The target was small ribosomal subunit protein bS16c.

Target sequence: MVKLRLKRCGRKQRAVYRIVAIDVRSRREGKDLQKVGFYDPIKNQTYLNVPAILYFLEKGAQPTETVQDILKKAEVFKELRLNQPKFN

Starting binder sequence: NIIFIKMINRLKMIILNDDGDDESPEEFELNLEGASDEERKRKIKEFIMKMAKSKSKKGYTLDEIVEIIMFILGDYYDISESEIKSYVKEVMNQ

All structures, and whether each change helped or hurt binding, were computed predictions that were not checked by measurement.

The first mutant was Met13→Ile/Lys58→Tyr/Phe71→Tyr/Ile72→Leu. In the starting binder, Met13 lay against target Tyr47, Leu48 and Asn49, Lys58 grazed Gln45, and Phe71 and Ile72 both met target Phe38. The mutant outperformed the start in silico and became the reference, the design on which further mutations were made. Tyr58 now rested on target Gln45, Tyr71 reached target Arg18, and Ile13 and Leu72 stayed on target Tyr47. The added aromatic packing may have helped, although no mutation was tested alone.

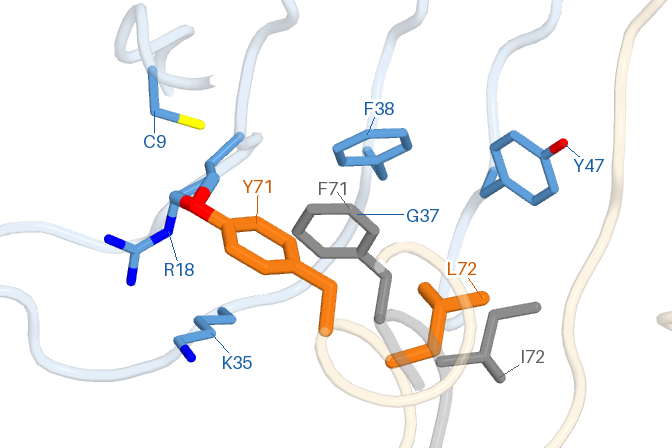
Phe71→Tyr/Ile72→Leu near target Arg18, Phe38 and Tyr47, with old side chains gray, new ones orange and target residues blue. Here and below, any dashes link polar atoms that lie close in one sampled model; a bond that most other predictions lack is treated as absent in the text.

Ile13→Met/Tyr58→Lys/Ile68→Val/Tyr71→Phe restored three starting residues and shortened Ile68, which sat on target Phe38 and Tyr47 from the binder's second helix. It underperformed the reference in silico. Val68 kept both partners and Phe71 remained well packed, but Lys58 hardly reached target Gln45. That loss, or the smaller side chain at 68, could have been responsible.

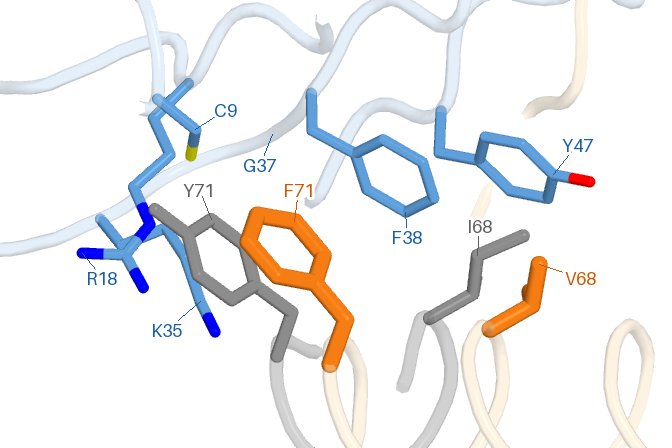
Tyr71→Phe/Ile68→Val beside target Arg18, Lys35, Phe38 and Tyr47.

Next came Lys12→Arg/Ile15→Val/Pro25→Lys. In the binder's first strand, Lys12 paired with the backbone of target Val50 and formed a salt bridge to Glu79, while Ile15 touched target Gln45 and Tyr47. Pro25, in the second strand, had no stable partner. In silico this mutant outperformed the reference and replaced it. Arg12 and Val15 preserved the old contacts, so a new salt bridge from Lys25 to target Glu75 was a plausible contributor.

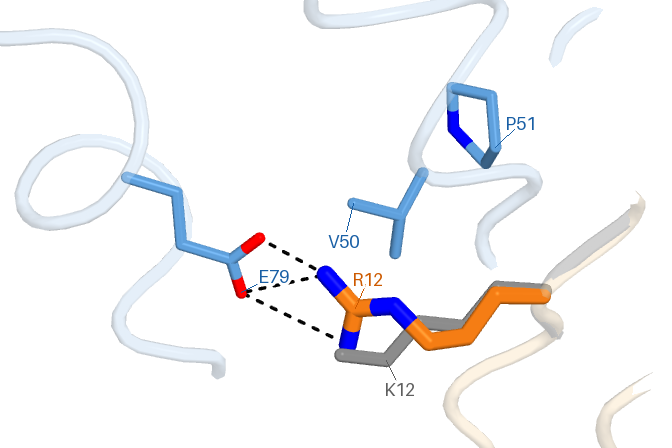
Lys12→Arg with target Val50, Pro51 and Glu79.

Asn1→Ala/Lys25→Glu/Lys55→Glu altered the unengaged first residue and two lysines: Lys25, paired with target Glu75, and first-helix Lys55, which hydrogen-bonded to target Gln45 and leaned on Tyr47. It underperformed by a wide margin in silico. The salt bridge and the hydrogen bond both disappeared, though Glu55 still met target Tyr47. Placing Glu25 near the acidic target Glu75 may have turned attraction into repulsion.

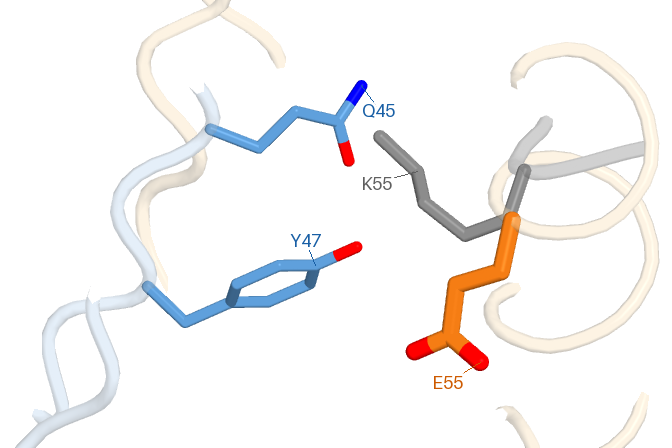
Lys55→Glu next to target Gln45 and Tyr47.

In Phe4→Ile/Asp19→Asn/Tyr71→Phe, the outgoing Phe4 had touched target Gln34, Asp19 had brushed Asn44, and Tyr71 had hydrogen-bonded to the backbone of target Gly37. The mutant roughly matched the reference in silico and was not kept. Ile4 added contact with target Phe56, while Phe71 lost the hydrogen bond but retained its packing. The ring at 71 seemed to matter more than the hydroxyl.

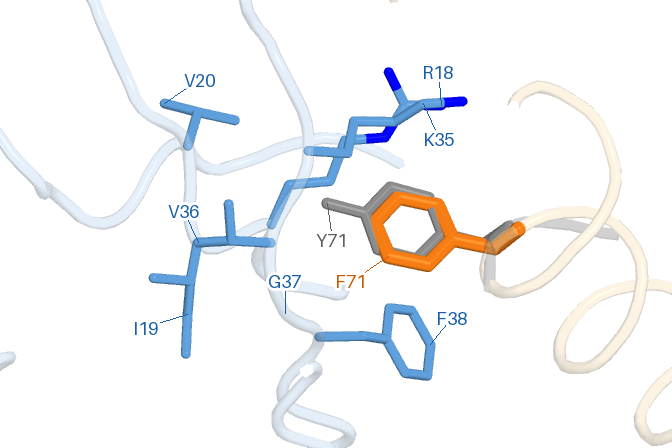
Tyr71→Phe among target Arg18, Lys35, Gly37 and Phe38.

Phe4→Tyr/Arg10→Phe/Leu16→Phe/Asp18→Asn followed. Phe4 had met target Gln34, Arg10 had skimmed Pro51, Leu16 had covered target Thr46, Lys73 and Ala74, and Asp18 had formed a salt bridge with that lysine. Performance in silico was about level, so the reference stood. Phe10 settled on target Pro51, Phe16 kept its strand pairing, and Asn18 gained hydrogen bonds. These gains may have offset the lost salt bridges to target Lys73 and Glu75.

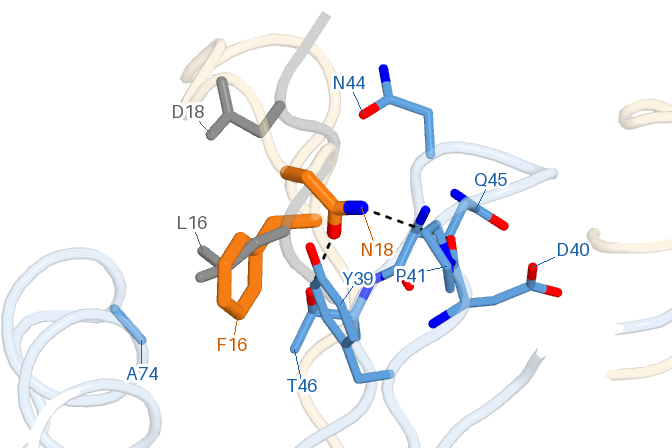
Leu16→Phe/Asp18→Asn with target Asp40, Asn44, Thr46 and Ala74.

Ile13→Lys/Tyr76→Phe replaced a strand residue lying on target Leu48 and Asn49 and a loop tyrosine that hydrogen-bonded to target Gln34, Asn49 and the Lys35 backbone. In silico it fell far below the reference. Phe76 made none of those bonds, Lys13 lay on target Tyr47, and binder Ile14 and Leu16 lost their backbone pairing. Either the missing hydroxyl or the charge in a nonpolar stretch could have loosened the interface.

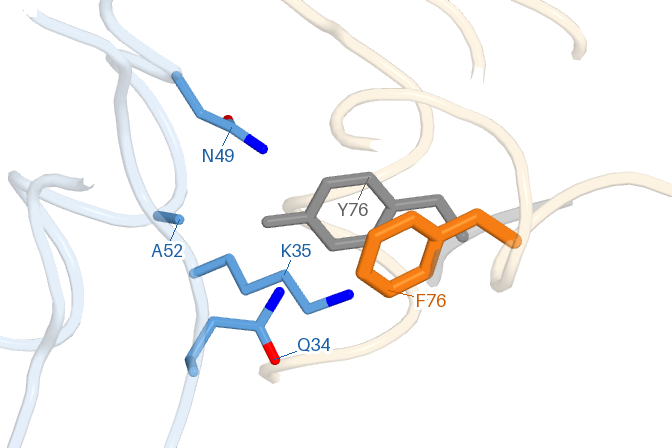
Tyr76→Phe near target Gln34, Lys35 and Asn49.

Asp18→Glu/Lys55→Asp lengthened the acid paired with target Lys73 and replaced the lysine on target Gln45 and Tyr47. The pair outperformed the reference in silico and was carried forward. Glu18 kept the salt bridge, Asp55 hydrogen-bonded to target Tyr47, and binder Met51 joined the packing on that ring, which may explain the gain. Since an acid was acceptable at 55, the earlier Glu55 mutant probably suffered from side-chain length or its other mutations.

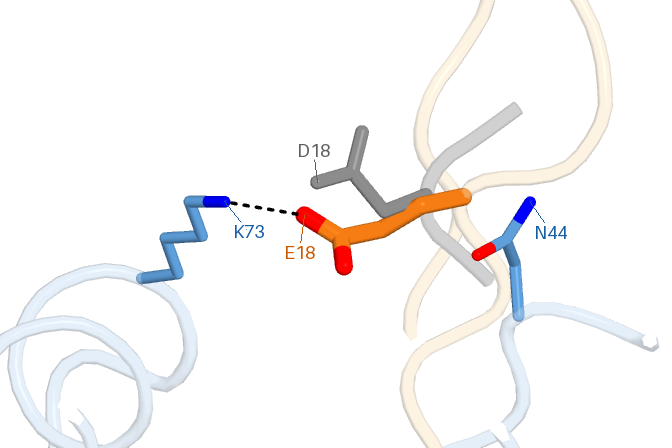
Asp18→Glu beside target Asn44 and Lys73.

Before Phe4→Lys/Glu23→Leu, the loop residue Phe4 rested on target Leu33, and Glu23 in the second strand made no lasting contact. This mutant outperformed in silico and became the new reference. Lys4 still lay on target Leu33, Leu23 only grazed target Lys73, and binder Asp75 picked up target Gln34. These small differences did not clearly explain the improvement.

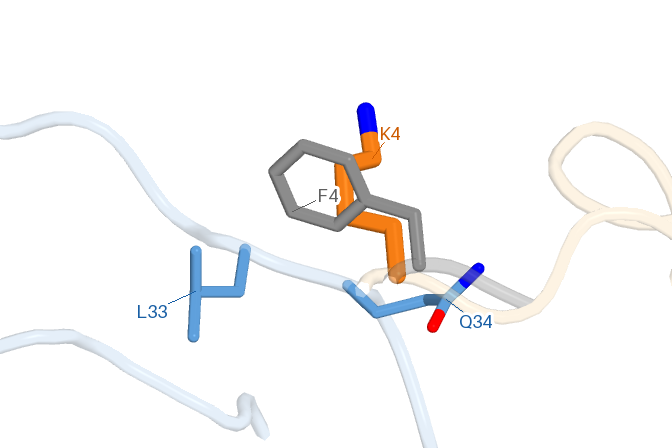
Phe4→Lys with target Leu33 and Gln34.

Ile8→Lys/Ile68→Leu changed a loop residue on target Pro51 and the helix residue on target Phe38 and Tyr47. It underperformed heavily in silico. Lys8 found no stable partner, Leu68 kept only target Phe38, and the binder's N-terminal loop lost contacts with target Leu33 and Gln34. Lost nonpolar packing at either site was a likely cause, as even leucine branches differently from isoleucine.

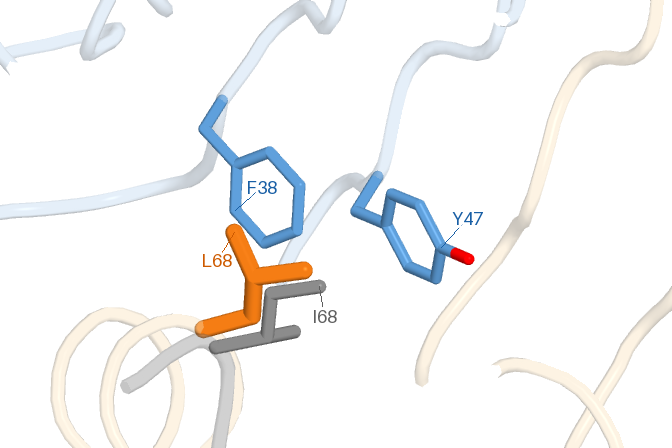
Ile68→Leu against target Phe38 and Tyr47.

Arg10→Lys/Ile13→Val exchanged an arginine at the fringe of target Pro51 and trimmed the side chain spanning target Tyr47, Leu48 and Asn49. The result in silico was essentially a tie, and the reference was retained. Lys10 stayed peripheral and Val13 scarcely reached target Leu48, suggesting that full side-chain packing at 13 was dispensable.

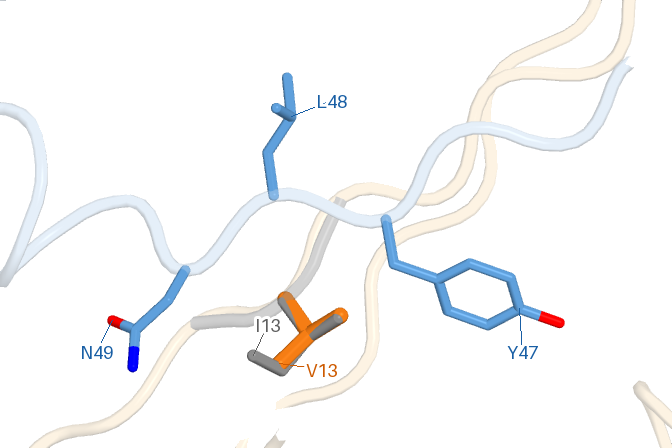
Ile13→Val alongside target Tyr47, Leu48 and Asn49.

With Lys4→Val/Val15→Ser, the residues replaced had been lying on target Leu33 and Tyr47, respectively. The mutant greatly underperformed the reference in silico. Both contacts vanished and the binder shifted, with its Arg10 replacing Arg12 opposite the backbone of target Val50. A small polar serine probably could not anchor the strand against the tyrosine ring.

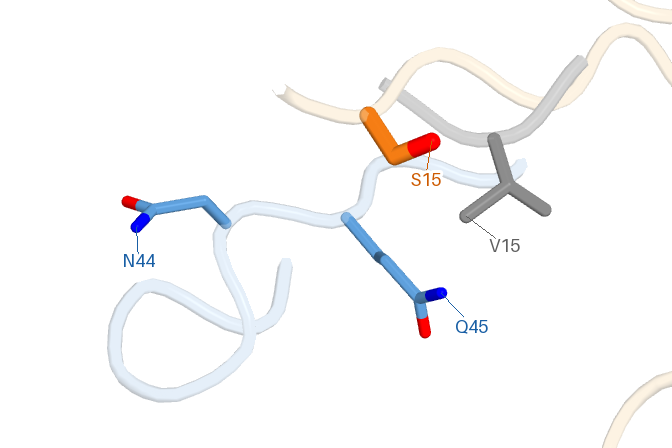
Val15→Ser near target Asn44 and Gln45, with the reference overlaid on the mutant's pose.

Arg12→Lys/Leu16→Asp/Asn17→Pro/Tyr76→Phe involved Arg12 and Leu16, backbone partners of target Val50 and Thr46, and Asn17 and Tyr76, which hydrogen-bonded to the target backbone at Lys43 and Lys35. It underperformed severely in silico. The strand slipped by two residues, pairing Lys12 with target Leu48 and Asp16 with target Asn44. Lysine had already been tolerated at 12, so likelier causes were the charge at 16, proline's lack of a backbone NH, or the missing hydroxyl at 76.

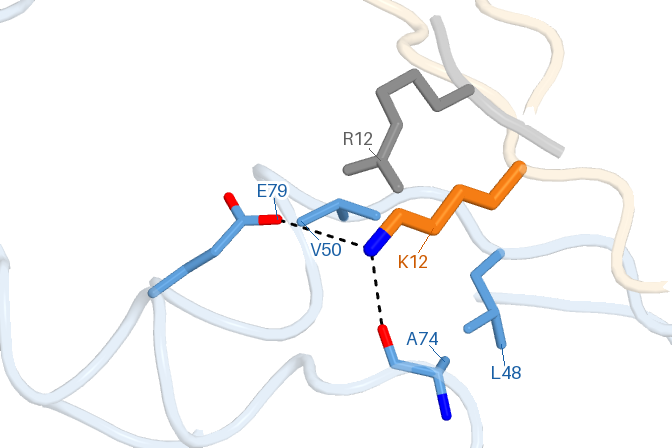
Arg12→Lys near target Leu48, Val50, Ala74 and Glu79, with the reference overlaid on the mutant's pose.

Lys4→Met/Ile8→Leu/Glu18→Ser changed the binder's partners for target Leu33, Pro51 and Lys73, in that order. In silico, it underperformed the reference. Met4 moved to target Tyr55, Leu8 left Pro51, and Ser18 kept its backbone pairing without the salt bridge. Either loss may have counted, though the Asn18 mutant, with its extra hydrogen bonds, had managed without that bridge.

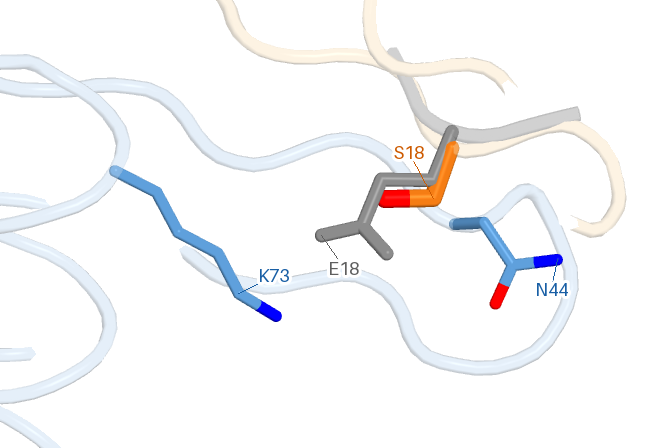
Glu18→Ser with target Asn44 and Lys73.

Leu16→Lys/Glu18→Met/Asp55→Tyr replaced the leucine on target Lys73 and Ala74, the acid paired with that lysine, and the aspartate bonded to target Tyr47. It underperformed by a large margin in silico. Met18 lost both the salt bridge and the backbone pairing with target Asn44, and Tyr55 packed without a hydrogen bond. Adding Lys16 beside target Lys73 while removing the nearby acid was probably electrostatically unfavorable.

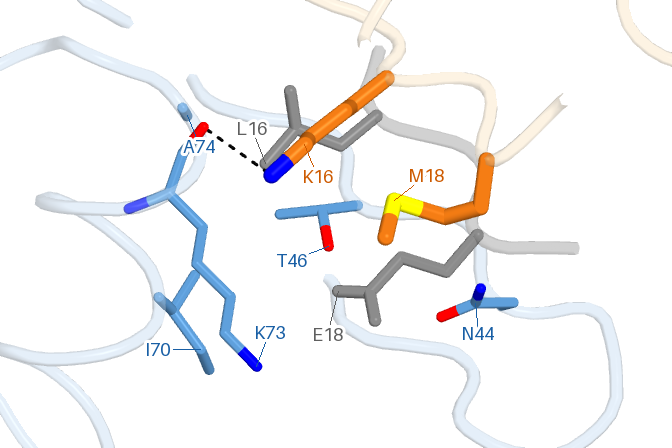
Leu16→Lys/Glu18→Met among target Asn44, Thr46, Lys73 and Ala74.

In Arg12→His/Leu16→Pro/Ile68→Arg, the old strand residues had paired with target Val50 and Thr46, and Ile68 had covered target Phe38 and Tyr47. The reference far outperformed this mutant in silico. The binder moved, His12 paired with target Leu48, and Arg68 gained a salt bridge to target Asp40 but sat near the like-charged Lys43. Pro16 could not donate a backbone hydrogen bond, which plausibly upset the strand's alignment.

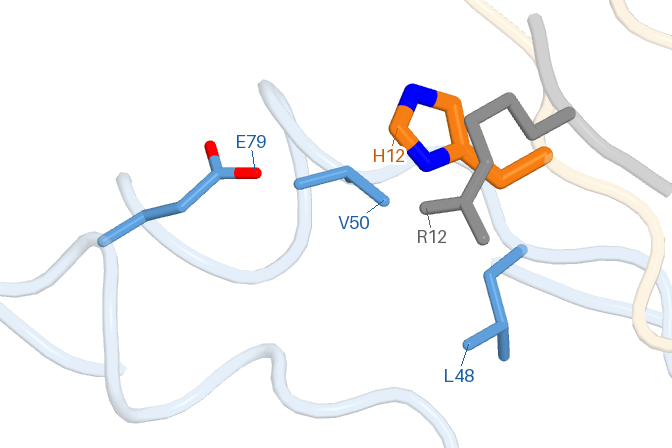
Arg12→His near target Leu48, Val50 and Glu79, with the reference overlaid on the mutant's pose.

Arg12→Glu/Ile14→Glu/Val15→Leu/Met51→His came next. Arg12 and Ile14 had both lain on target Val50, with Arg12 also bridging to Glu79, while Val15 and Met51 had touched target Tyr47. The mutant underperformed drastically in silico. It could not be placed reliably on the target, so its contacts were unknown. Repulsion between Glu12 and target Glu79, and a charge at the nonpolar position 14, were possible causes.

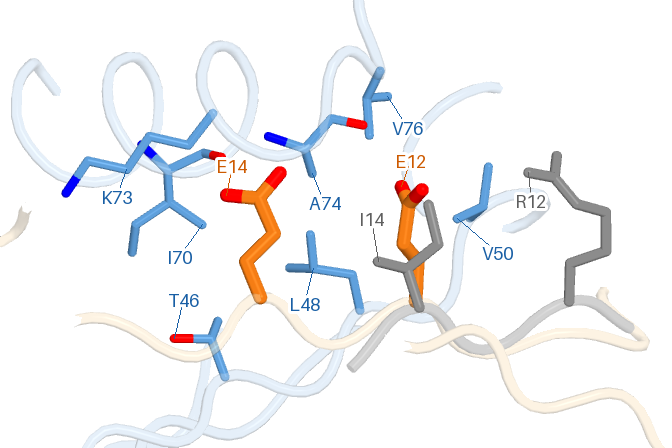
Ile14→Glu/Arg12→Glu near target Leu48, Val50 and Ala74, with the mutant overlaid on the reference pose.

Val15→Tyr/Tyr58→Trp enlarged the side chains resting on target Tyr47 and Gln45. This mutant underperformed the reference in silico. Both new rings kept those partners, while binder Lys4 and Ile5 lost their hold on target Leu33 and Gln34. The extra bulk may have altered how the binder sat, but the local contacts offered no clear explanation.

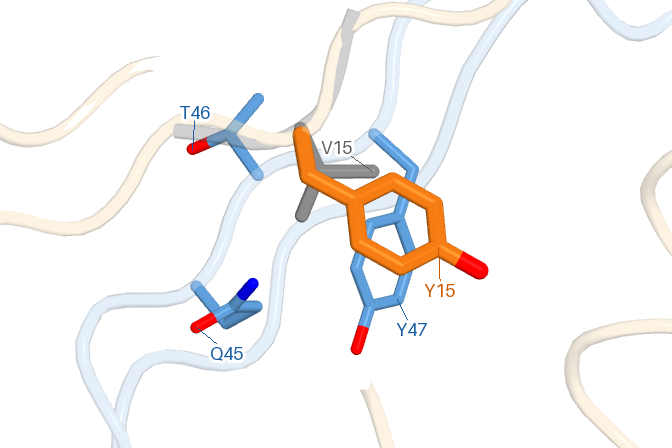
Val15→Tyr beside target Gln45, Thr46 and Tyr47.

Leu11→His/Asp55→Gly/Gly59→Phe/Leu72→Arg changed two marginal residues, Leu11 near target Asn49 and Pro51 and Gly59 near target Lys43, along with two that contacted target Tyr47. In silico it underperformed sharply, and no dependable binding arrangement emerged. Arginine in the nonpolar cluster around that tyrosine, or glycine within the first helix, could have been disruptive.

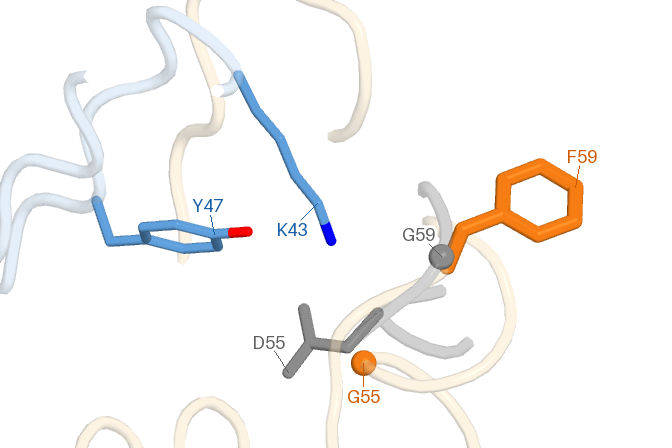
Gly59→Phe/Asp55→Gly near target Lys43 and Tyr47, with the mutant overlaid on the reference pose.

The best design was the reference established by Phe4→Lys/Glu23→Leu, and it far outperformed the start in silico. In full, it carried Phe4→Lys/Lys12→Arg/Met13→Ile/Ile15→Val/Asp18→Glu/Glu23→Leu/Pro25→Lys/Lys55→Asp/Lys58→Tyr/Phe71→Tyr/Ile72→Leu.

Final binder sequence: NIIKIKMINRLRIIVLNEDGDDLSKEEFELNLEGASDEERKRKIKEFIMKMAKSDSKYGYTLDEIVEIIMYLLGDYYDISESEIKSYVKEVMNQ

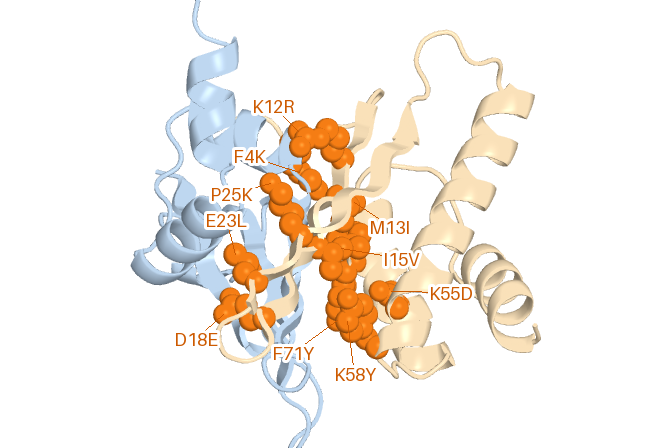
The whole final complex, with the target pale blue, the binder pale orange and side chains that differ from the start as orange spheres.

The predictions favored a binder strand, residues 12 to 18, paired along the target backbone from Val50 to Asn44. Its preferred side chains were basic at 12 for target Glu79, compact and nonpolar at 13 to 15, hydrophobic at 16, and acidic at 18 for target Lys73. Binder Val15, Met51, Ile68 and Leu72 surrounded target Tyr47, with Asp55 supplying a hydrogen bond. The favored design also placed Ile8 on target Pro51, Lys25 by target Glu75, Tyr58 on target Gln45, an aromatic ring at 71 on target Arg18 and Phe38, and the Tyr76 hydroxyl at the backbone of target Lys35.

Because mutations always came in groups, these individual preferences remained inferences. With that caveat, the predictions argued against proline in the pairing strand, charges at binder positions 8, 13, 14, 16, 68 or 72, acids at 12 or 25, serine at 15, reshaping Ile68, and removing the hydroxyl from Tyr76.